# Editing a minibinder against Blastocystis dynein light chain

The target was dynein light chain from Blastocystis.

Target sequence: MTETLQNEVLELAKTAMSLYSVEKDIAKHIKCQLDSLKGGVWHVVVGKEFGSYITHDRNCFIHFSIGDYSFLVFRIG

Starting binder: SEKEVVVEVDIDIDADKDDDEAIEAAVDELVEAMKAAGAADELGDEDVEKEAREAFREFLKSFVKNGTKDRLPIYLVTDDKEKE

Structure prediction before any mutation:
Amino acid sequence: MTETLQNEVLELAKTAMSLYSVEKDIAKHIKCQLDSLKGGVWHVVVGKEFGSYITHDRNCFIHFSIGDYSFLVFRIG
Amino acid sequence: SEKEVVVEVDIDIDADKDDDEAIEAAVDELVEAMKAAGAADELGDEDVEKEAREAFREFLKSFVKNGTKDRLPIYLVTDDKEKE
């Protein structure tokens, strides 16, 4: 639940953005992949913003931005 | 049955409200959406819900910082479990 998990989430988001252009489809891809690869129930919040730098959080709450989109990816439980 | 549910949450910046009120309303809406989807029984735990609200609040502040936008749609994708 470390830099490795954060990097995997970031890479999944980059992949999703290369495959989909609609943010809800991007978020769905990220969630489905994490559910499959890491187990548990994952949640993805996505929205448009300006300003782009990566912020990361402890545990299973990961906040980051790619392009015009900001993501909050997390697991509870 | 569905595996995922997508919930749209709008941040509505009102001329009569400051940004903090709009953010808290959106935080409440996100939490209620997760509870309604049935994907977050753990949100009944005080400590878990408090941490989720803080994460939502920090996330939403990044959207409102320069905002005079009329509407900022935010999508929550979560699991619609226990629906068969």

All structures and binding outcomes here were computed, with no experimental affinity measurements behind them.

## The second strand and third helix

Trial 1 gave the binder aspartate in place of Glu4, histidine in place of Phe59, isoleucine in place of Asn66 and lysine in place of Asp79. Where these edits were made, predicted affinity slipped, and no reliable pose emerged. Phe59 had nestled among target Val45, His63, Phe71 and Leu72, so a more polar ring was one suspect. The starting design remained the parent sequence, the best so far and the base for the next edit.

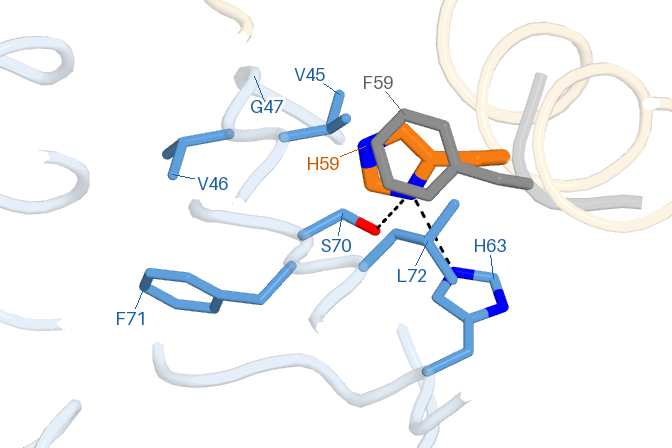
Histidine in place of binder Phe59 near target Val45, His63, Phe71 and Leu72, with the old side chain gray, the new one orange and target residues blue. These views use one predicted model apiece and draw its polar contacts as dashes; the text goes by what most predictions agree on, which may be fewer bonds.

Trial 2 put leucine in place of the binder's Ile74. Put simply, the binder was predicted to stick more tightly. On the second strand, isoleucine had only grazed target Val45 and Val46, whereas leucine packed against Val45, perhaps because it branches farther from the backbone. Leu74 joined the parent sequence.

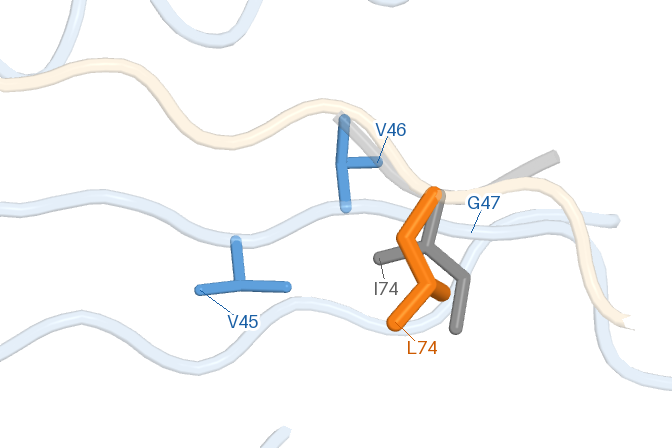
Leucine in place of binder Ile74, beside target Val45, Val46 and Gly47.

Trial 3 had phenylalanine in place of the binder's Tyr75; computed affinity matched the parent sequence. Both residues lay against target Glu23, Lys24 and Val46 and made a backbone hydrogen bond to Val46, suggesting the hydroxyl was dispensable. Tyrosine stayed.

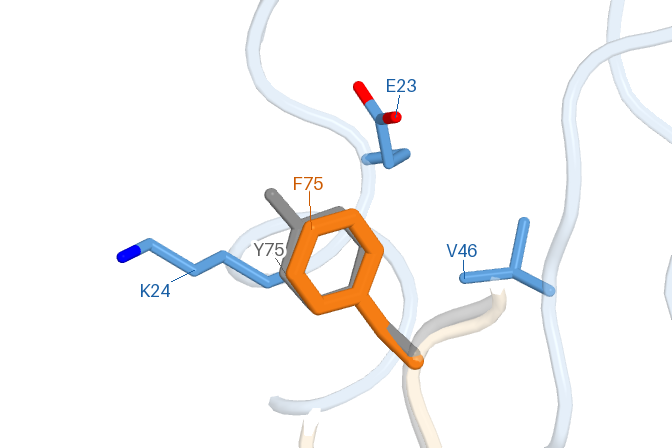
Phenylalanine in place of binder Tyr75, beside target Glu23, Lys24 and Val46.

In trial 4, the binder took leucine in place of Ala55, tyrosine in place of Phe63, phenylalanine in place of Leu74 and proline in place of Tyr75. These made predicted binding much weaker, with no trustworthy pose. Proline lacks an amide hydrogen and may have broken the backbone pairing with target Val46, though it was not tested alone.

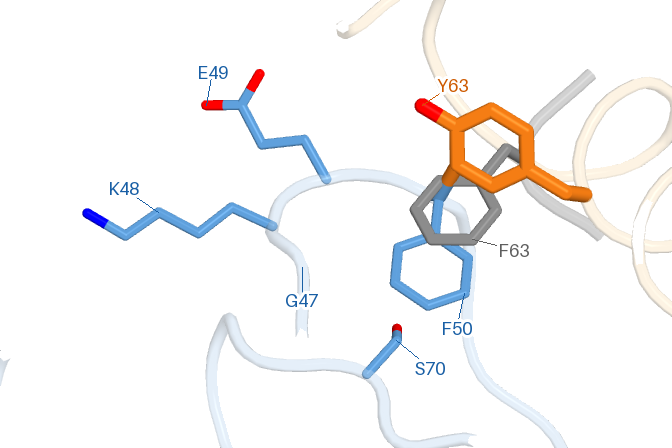
Tyrosine in place of binder Phe63, near target Gly47, Glu49 and Ser70.

## The first strand and the helical face

Trial 5 gave the binder alanine in place of Glu4, methionine in place of Leu30, proline in place of Ala52 and methionine in place of Glu54. Modelled affinity fell, and the pose shifted. Met30 gained packing on target Val45, but position 4 lost target Cys32, position 52 left target Phe61, and position 54 gave up its salt bridge to target Arg58. Proline may also have distorted the third helix.

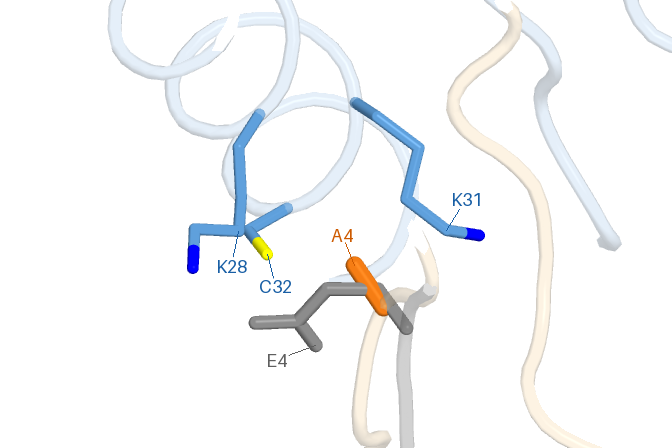
Alanine in place of binder Glu4, near target Lys28, Lys31 and Cys32.

With arginine in place of Lys3 in trial 6, the binder was expected to stick about as before. This loop position went from brushing target Asp35 to forming a salt bridge with it, but also neared the positive target Lys31. The effects may have cancelled, and the edit was not kept.

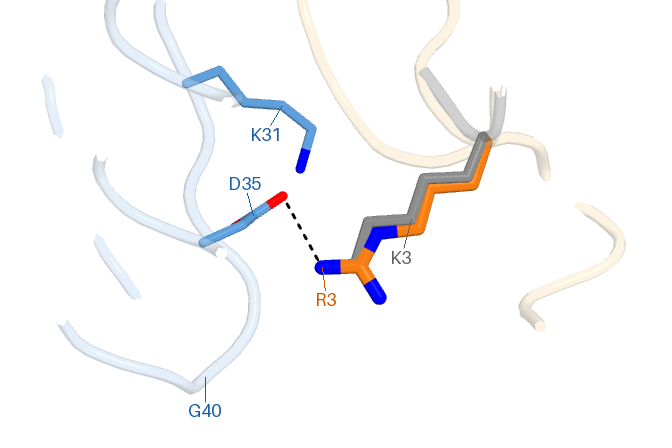
Arginine in place of binder Lys3, near target Lys31 and Asp35.

Trial 7 had phenylalanine in place of the binder's Glu4; predicted affinity decreased relative to the parent sequence. The ring kept contact with target Lys31 and Cys32 but lost Lys28, which binder Val6 picked up. A bulky aromatic probably suited this lysine-rich helix surface poorly.

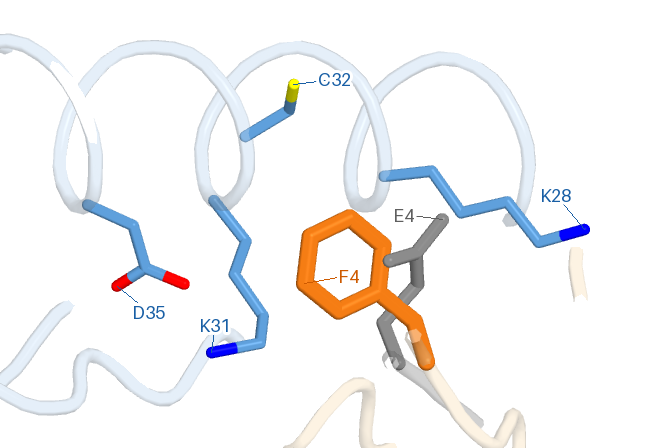
Phenylalanine in place of binder Glu4, near target Lys28, Lys31 and Cys32.

In trial 8, tyrosine in place of the binder's Phe59 made computed binding weaker. It kept the old packing and added hydrogen bonds to the backbone of target Gly47 and Ser70, so the contacts alone did not explain the loss. Burying a hydroxyl may have cost more than those bonds repaid.

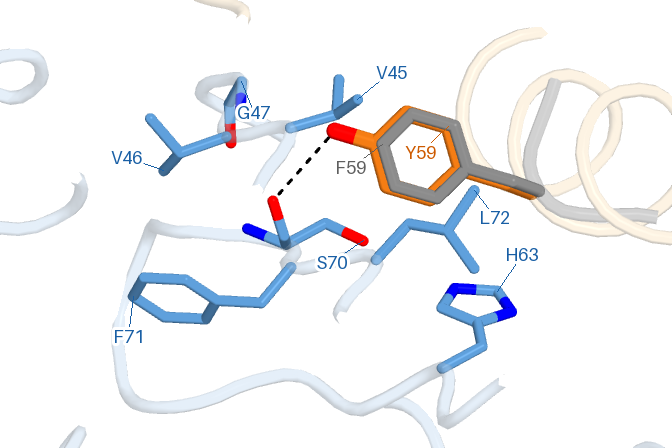
Tyrosine in place of binder Phe59, among target Val45, Gly47, Ser70 and Leu72.

## Around target Phe61 and Lys31

Trial 9 gave the binder leucine in place of Met34, tyrosine in place of Glu42, tyrosine in place of Ala52 and arginine in place of Asn66. With these edits, predicted affinity slipped. Leu34, Tyr42 and Tyr52 all touched target Ile76 while binder Val48 lost it, possibly through crowding. Arg66 merely rested against target Glu49, where asparagine had made a hydrogen bond. No single edit could be blamed.

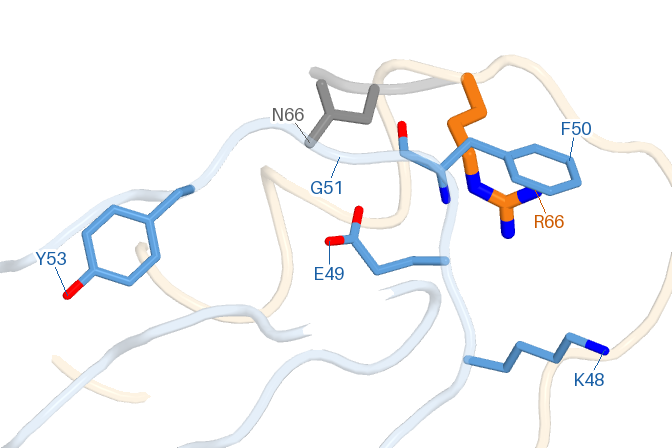
Arginine in place of binder Asn66, near target Glu49 and Phe50.

Trial 10 put glutamine in place of Ala52, and the binder was predicted to hold on about as tightly. Either side chain met target Phe61, suggesting room for something longer, although binder Met34 lost target His43 and binder Val48 lost target Ile76. The parent sequence was unchanged.

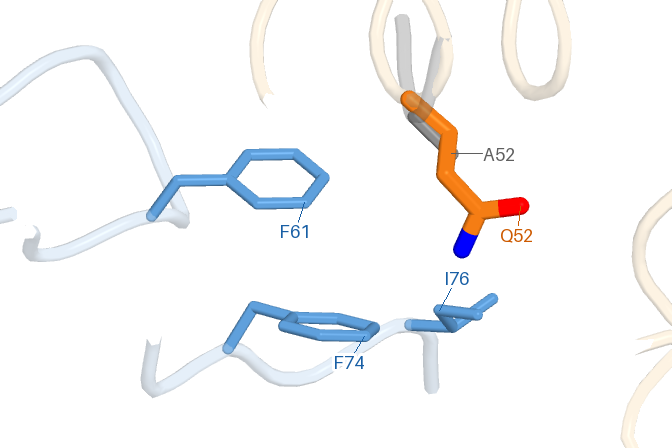
Glutamine in place of binder Ala52, near target Phe61, Phe74 and Ile76.

Trial 11 gave the binder threonine in place of Glu4, glycine in place of Ala26, threonine in place of Ala52 and threonine in place of Asp79; modelled affinity increased over the parent sequence. Thr4 and Thr52 preserved the old contacts, and position 26 stayed off the interface. Asp79 had formed a salt bridge with target Lys31 but sat near the like-charged target Asp35. Thr79 hydrogen-bonded to Lys31 without that repulsion, a plausible but unisolated benefit. All four edits were carried forward.

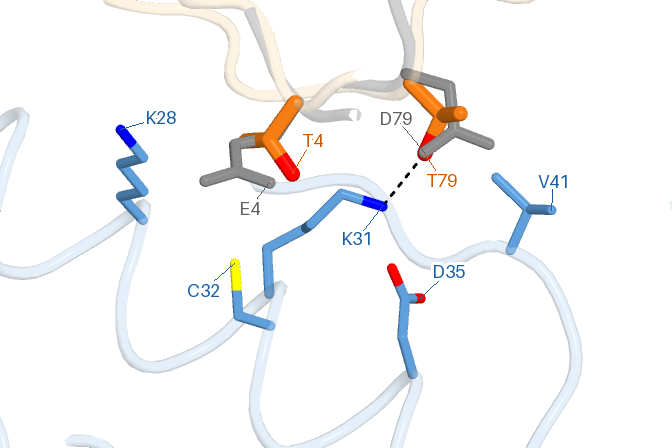
Threonine in place of binder Glu4 and Asp79, near target Lys28, Lys31, Cys32 and Asp35.

In trial 12, lysine in place of the binder's Glu58 made predicted binding weaker. Glutamate had lightly touched target Arg58 and His63, while lysine formed a salt bridge with target Asp57. The new contact did not account for the drop, but a positive charge near target Arg58 might have.

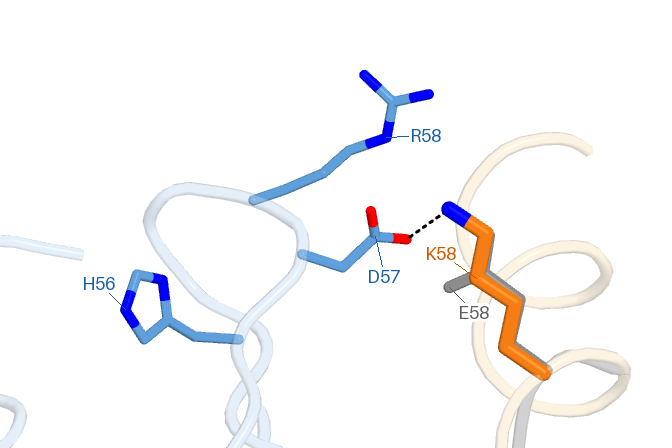
Lysine in place of binder Glu58, near target Asp57 and Arg58.

## The hydrophobic face and strand pairing

Trial 13 gave the binder arginine in place of Glu51, leucine in place of Phe56, methionine in place of Leu76 and phenylalanine in place of Thr79. Where these were combined, computed affinity fell sharply. Leu56 hardly reached target Leu72 and lost target Phe74, both of which the larger ring had covered. Phe79 traded the hydrogen bond to target Lys31 for packing. Either loss could have contributed, and Met76's firmer contact with target Val45 did not compensate.

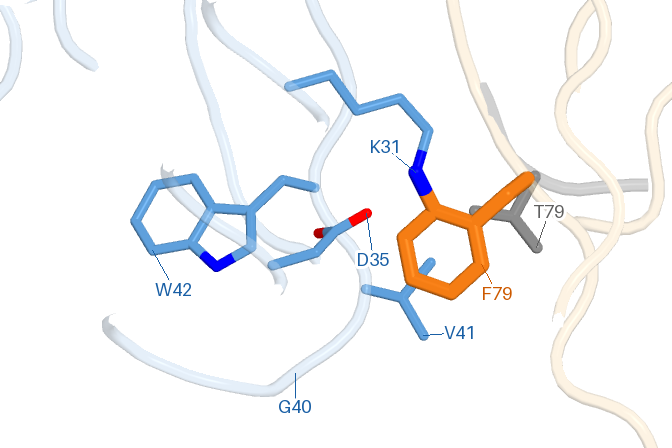
Phenylalanine in place of binder Thr79, near target Lys31, Asp35 and Val41.

With leucine in place of Ala55 in trial 14, the binder was predicted to stick less tightly. Leucine added target Phe74 to the existing Phe61 contact, but binder Leu43, Thr52 and Phe63 lost target Ile76, Phe61 and Lys48, respectively. The extra bulk probably kept the helix from seating closely.

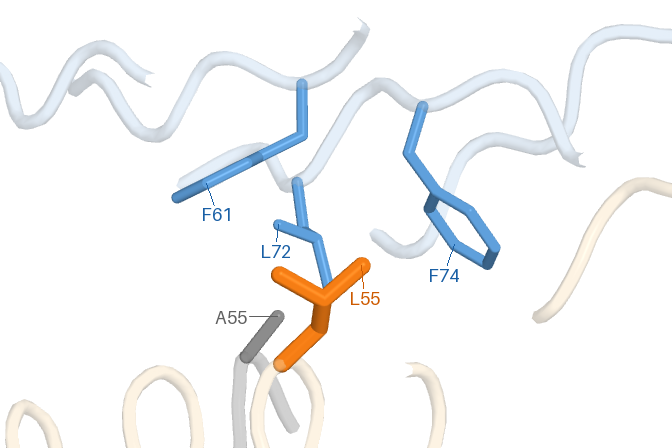
Leucine in place of binder Ala55, near target Phe61, Leu72 and Phe74.

Trial 15 had aspartate in place of the binder's Leu74; modelled affinity dropped far below the parent sequence. Despite a new backbone hydrogen bond to target Val46, packing on target Val45 vanished and the carboxylate sat near target Glu23. Lost hydrophobic contact and charge repulsion likely both hurt.

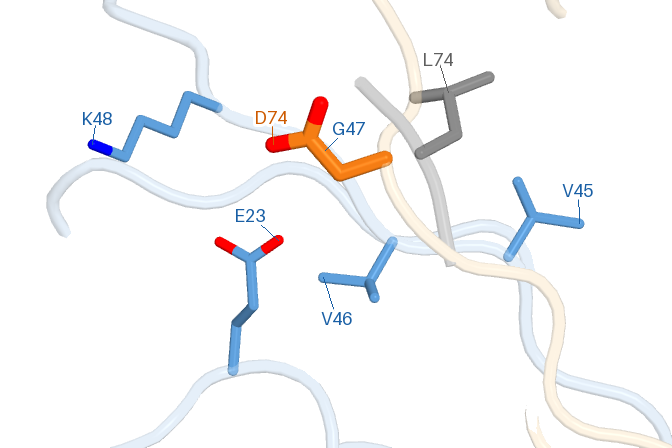
Aspartate in place of binder Leu74, near target Glu23, Val45 and Val46.

In trial 16, the binder took alanine in place of Leu30, tyrosine in place of Phe59, phenylalanine in place of Leu74 and proline in place of Tyr75. These made predicted binding much weaker and left the pose uncertain. Tyr59 had already fared poorly alone, and the Phe74 and Pro75 pair, shared with trial 4, may again have upset strand pairing.

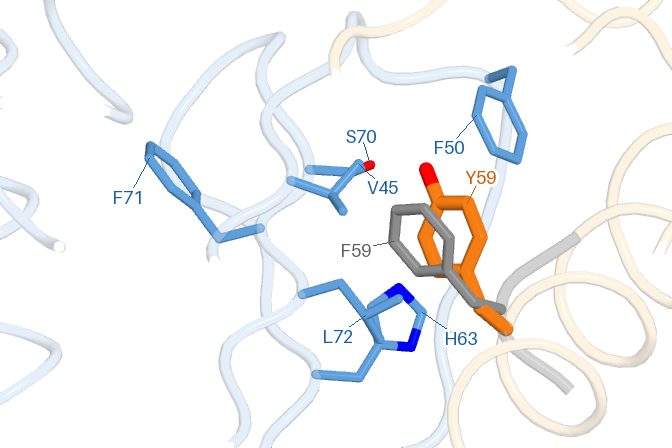
Tyrosine in place of binder Phe59, near target Val45, His63, Phe71 and Leu72.

Trial 17 gave the binder serine in place of Thr4, phenylalanine in place of Val6, aspartate in place of Glu51 and glutamine in place of Leu74. Predicted affinity declined steeply. Phe6 reached target Lys28 and Asp51 formed a salt bridge with target Arg58, but Ser4 only skimmed the target helix and Gln74 lost target Val45. The latter echoed trial 15, though the effects could not be separated.

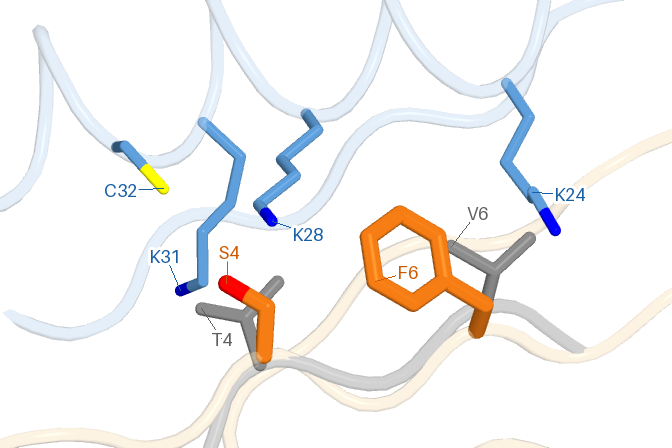
Serine in place of binder Thr4 and phenylalanine in place of binder Val6, near target Lys24, Lys28, Lys31 and Cys32.

## The first and second helices

With tyrosine in place of Glu42 in trial 18, the binder was predicted to stick more tightly. Glutamate, on the second helix, had touched only target Ile76; the ring spread across target Val41, His43, Ile76 and Gly77. That broader packing probably outweighed binder Val6 losing target Lys24. Tyr42 entered the parent sequence, showing that the set in trial 9 had hidden a useful edit.

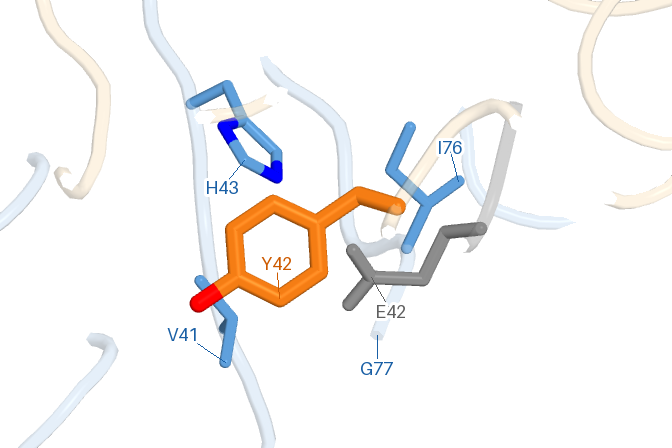
Tyrosine in place of binder Glu42, against target Val41, His43, Ile76 and Gly77.

Trial 19 had glutamine in place of the binder's Leu30; computed affinity fell far below the parent sequence, with no dependable pose. Leu30 had scarcely contacted target Val45, so lost interface packing explained little. More likely, this first-helix residue supported the binder's own hydrophobic core.

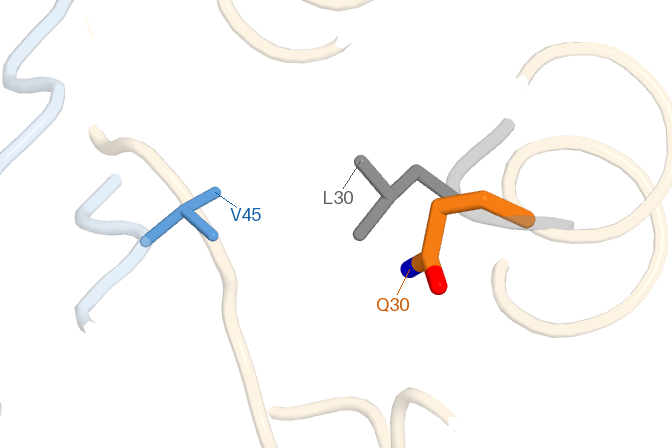
Glutamine in place of binder Leu30 near target Val45, with the variant laid onto the earlier design's pose.

## The whole interface

The best design came from trial 18 and carried Thr4, Gly26, Tyr42, Thr52, Leu74 and Thr79. Its interface was confidently modelled, and its predicted binding was far stronger than the starting design's.

Final binder: SEKTVVVEVDIDIDADKDDDEAIEAGVDELVEAMKAAGAADYLGDEDVEKETREAFREFLKSFVKNGTKDRLPLYLVTTDKEKE

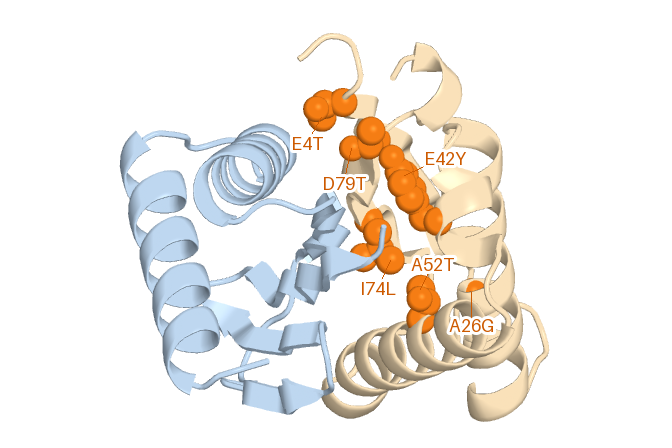
The final complex, with the target pale blue, the binder pale orange and side chains that differ from the start as orange spheres.

The predictions favored a binder strand paired with the target's through backbone hydrogen bonds, from binder positions 75 and 77 to target Val46 and Val44. Position 75 accepted tyrosine or phenylalanine, and leucine at 74 covered target Val45. Alongside, the third helix did best with phenylalanine at 59, near target Leu72, and a small alanine at 55, against target Phe61. Binder Phe56 and Phe63 extended that face, though neither was edited alone.

Around the edges, the predictions favored binder Tyr42 over target His43 and Ile76, glutamate at 58 near target Arg58, and leucine at 30 for probable core support. Threonines at 4 and 79 appeared to suit the surface around target Lys31, but only as part of a group of edits.

They disfavored an acid at binder position 74, a hydroxyl on the ring at 59, bulk at 4 or 55, lysine at 58 and glutamine at 30. Proline at 52 or 75 was also suspect. Added hydrogen bonds and salt bridges did not by themselves improve predicted binding, and both single-edit gains came with better nonpolar packing.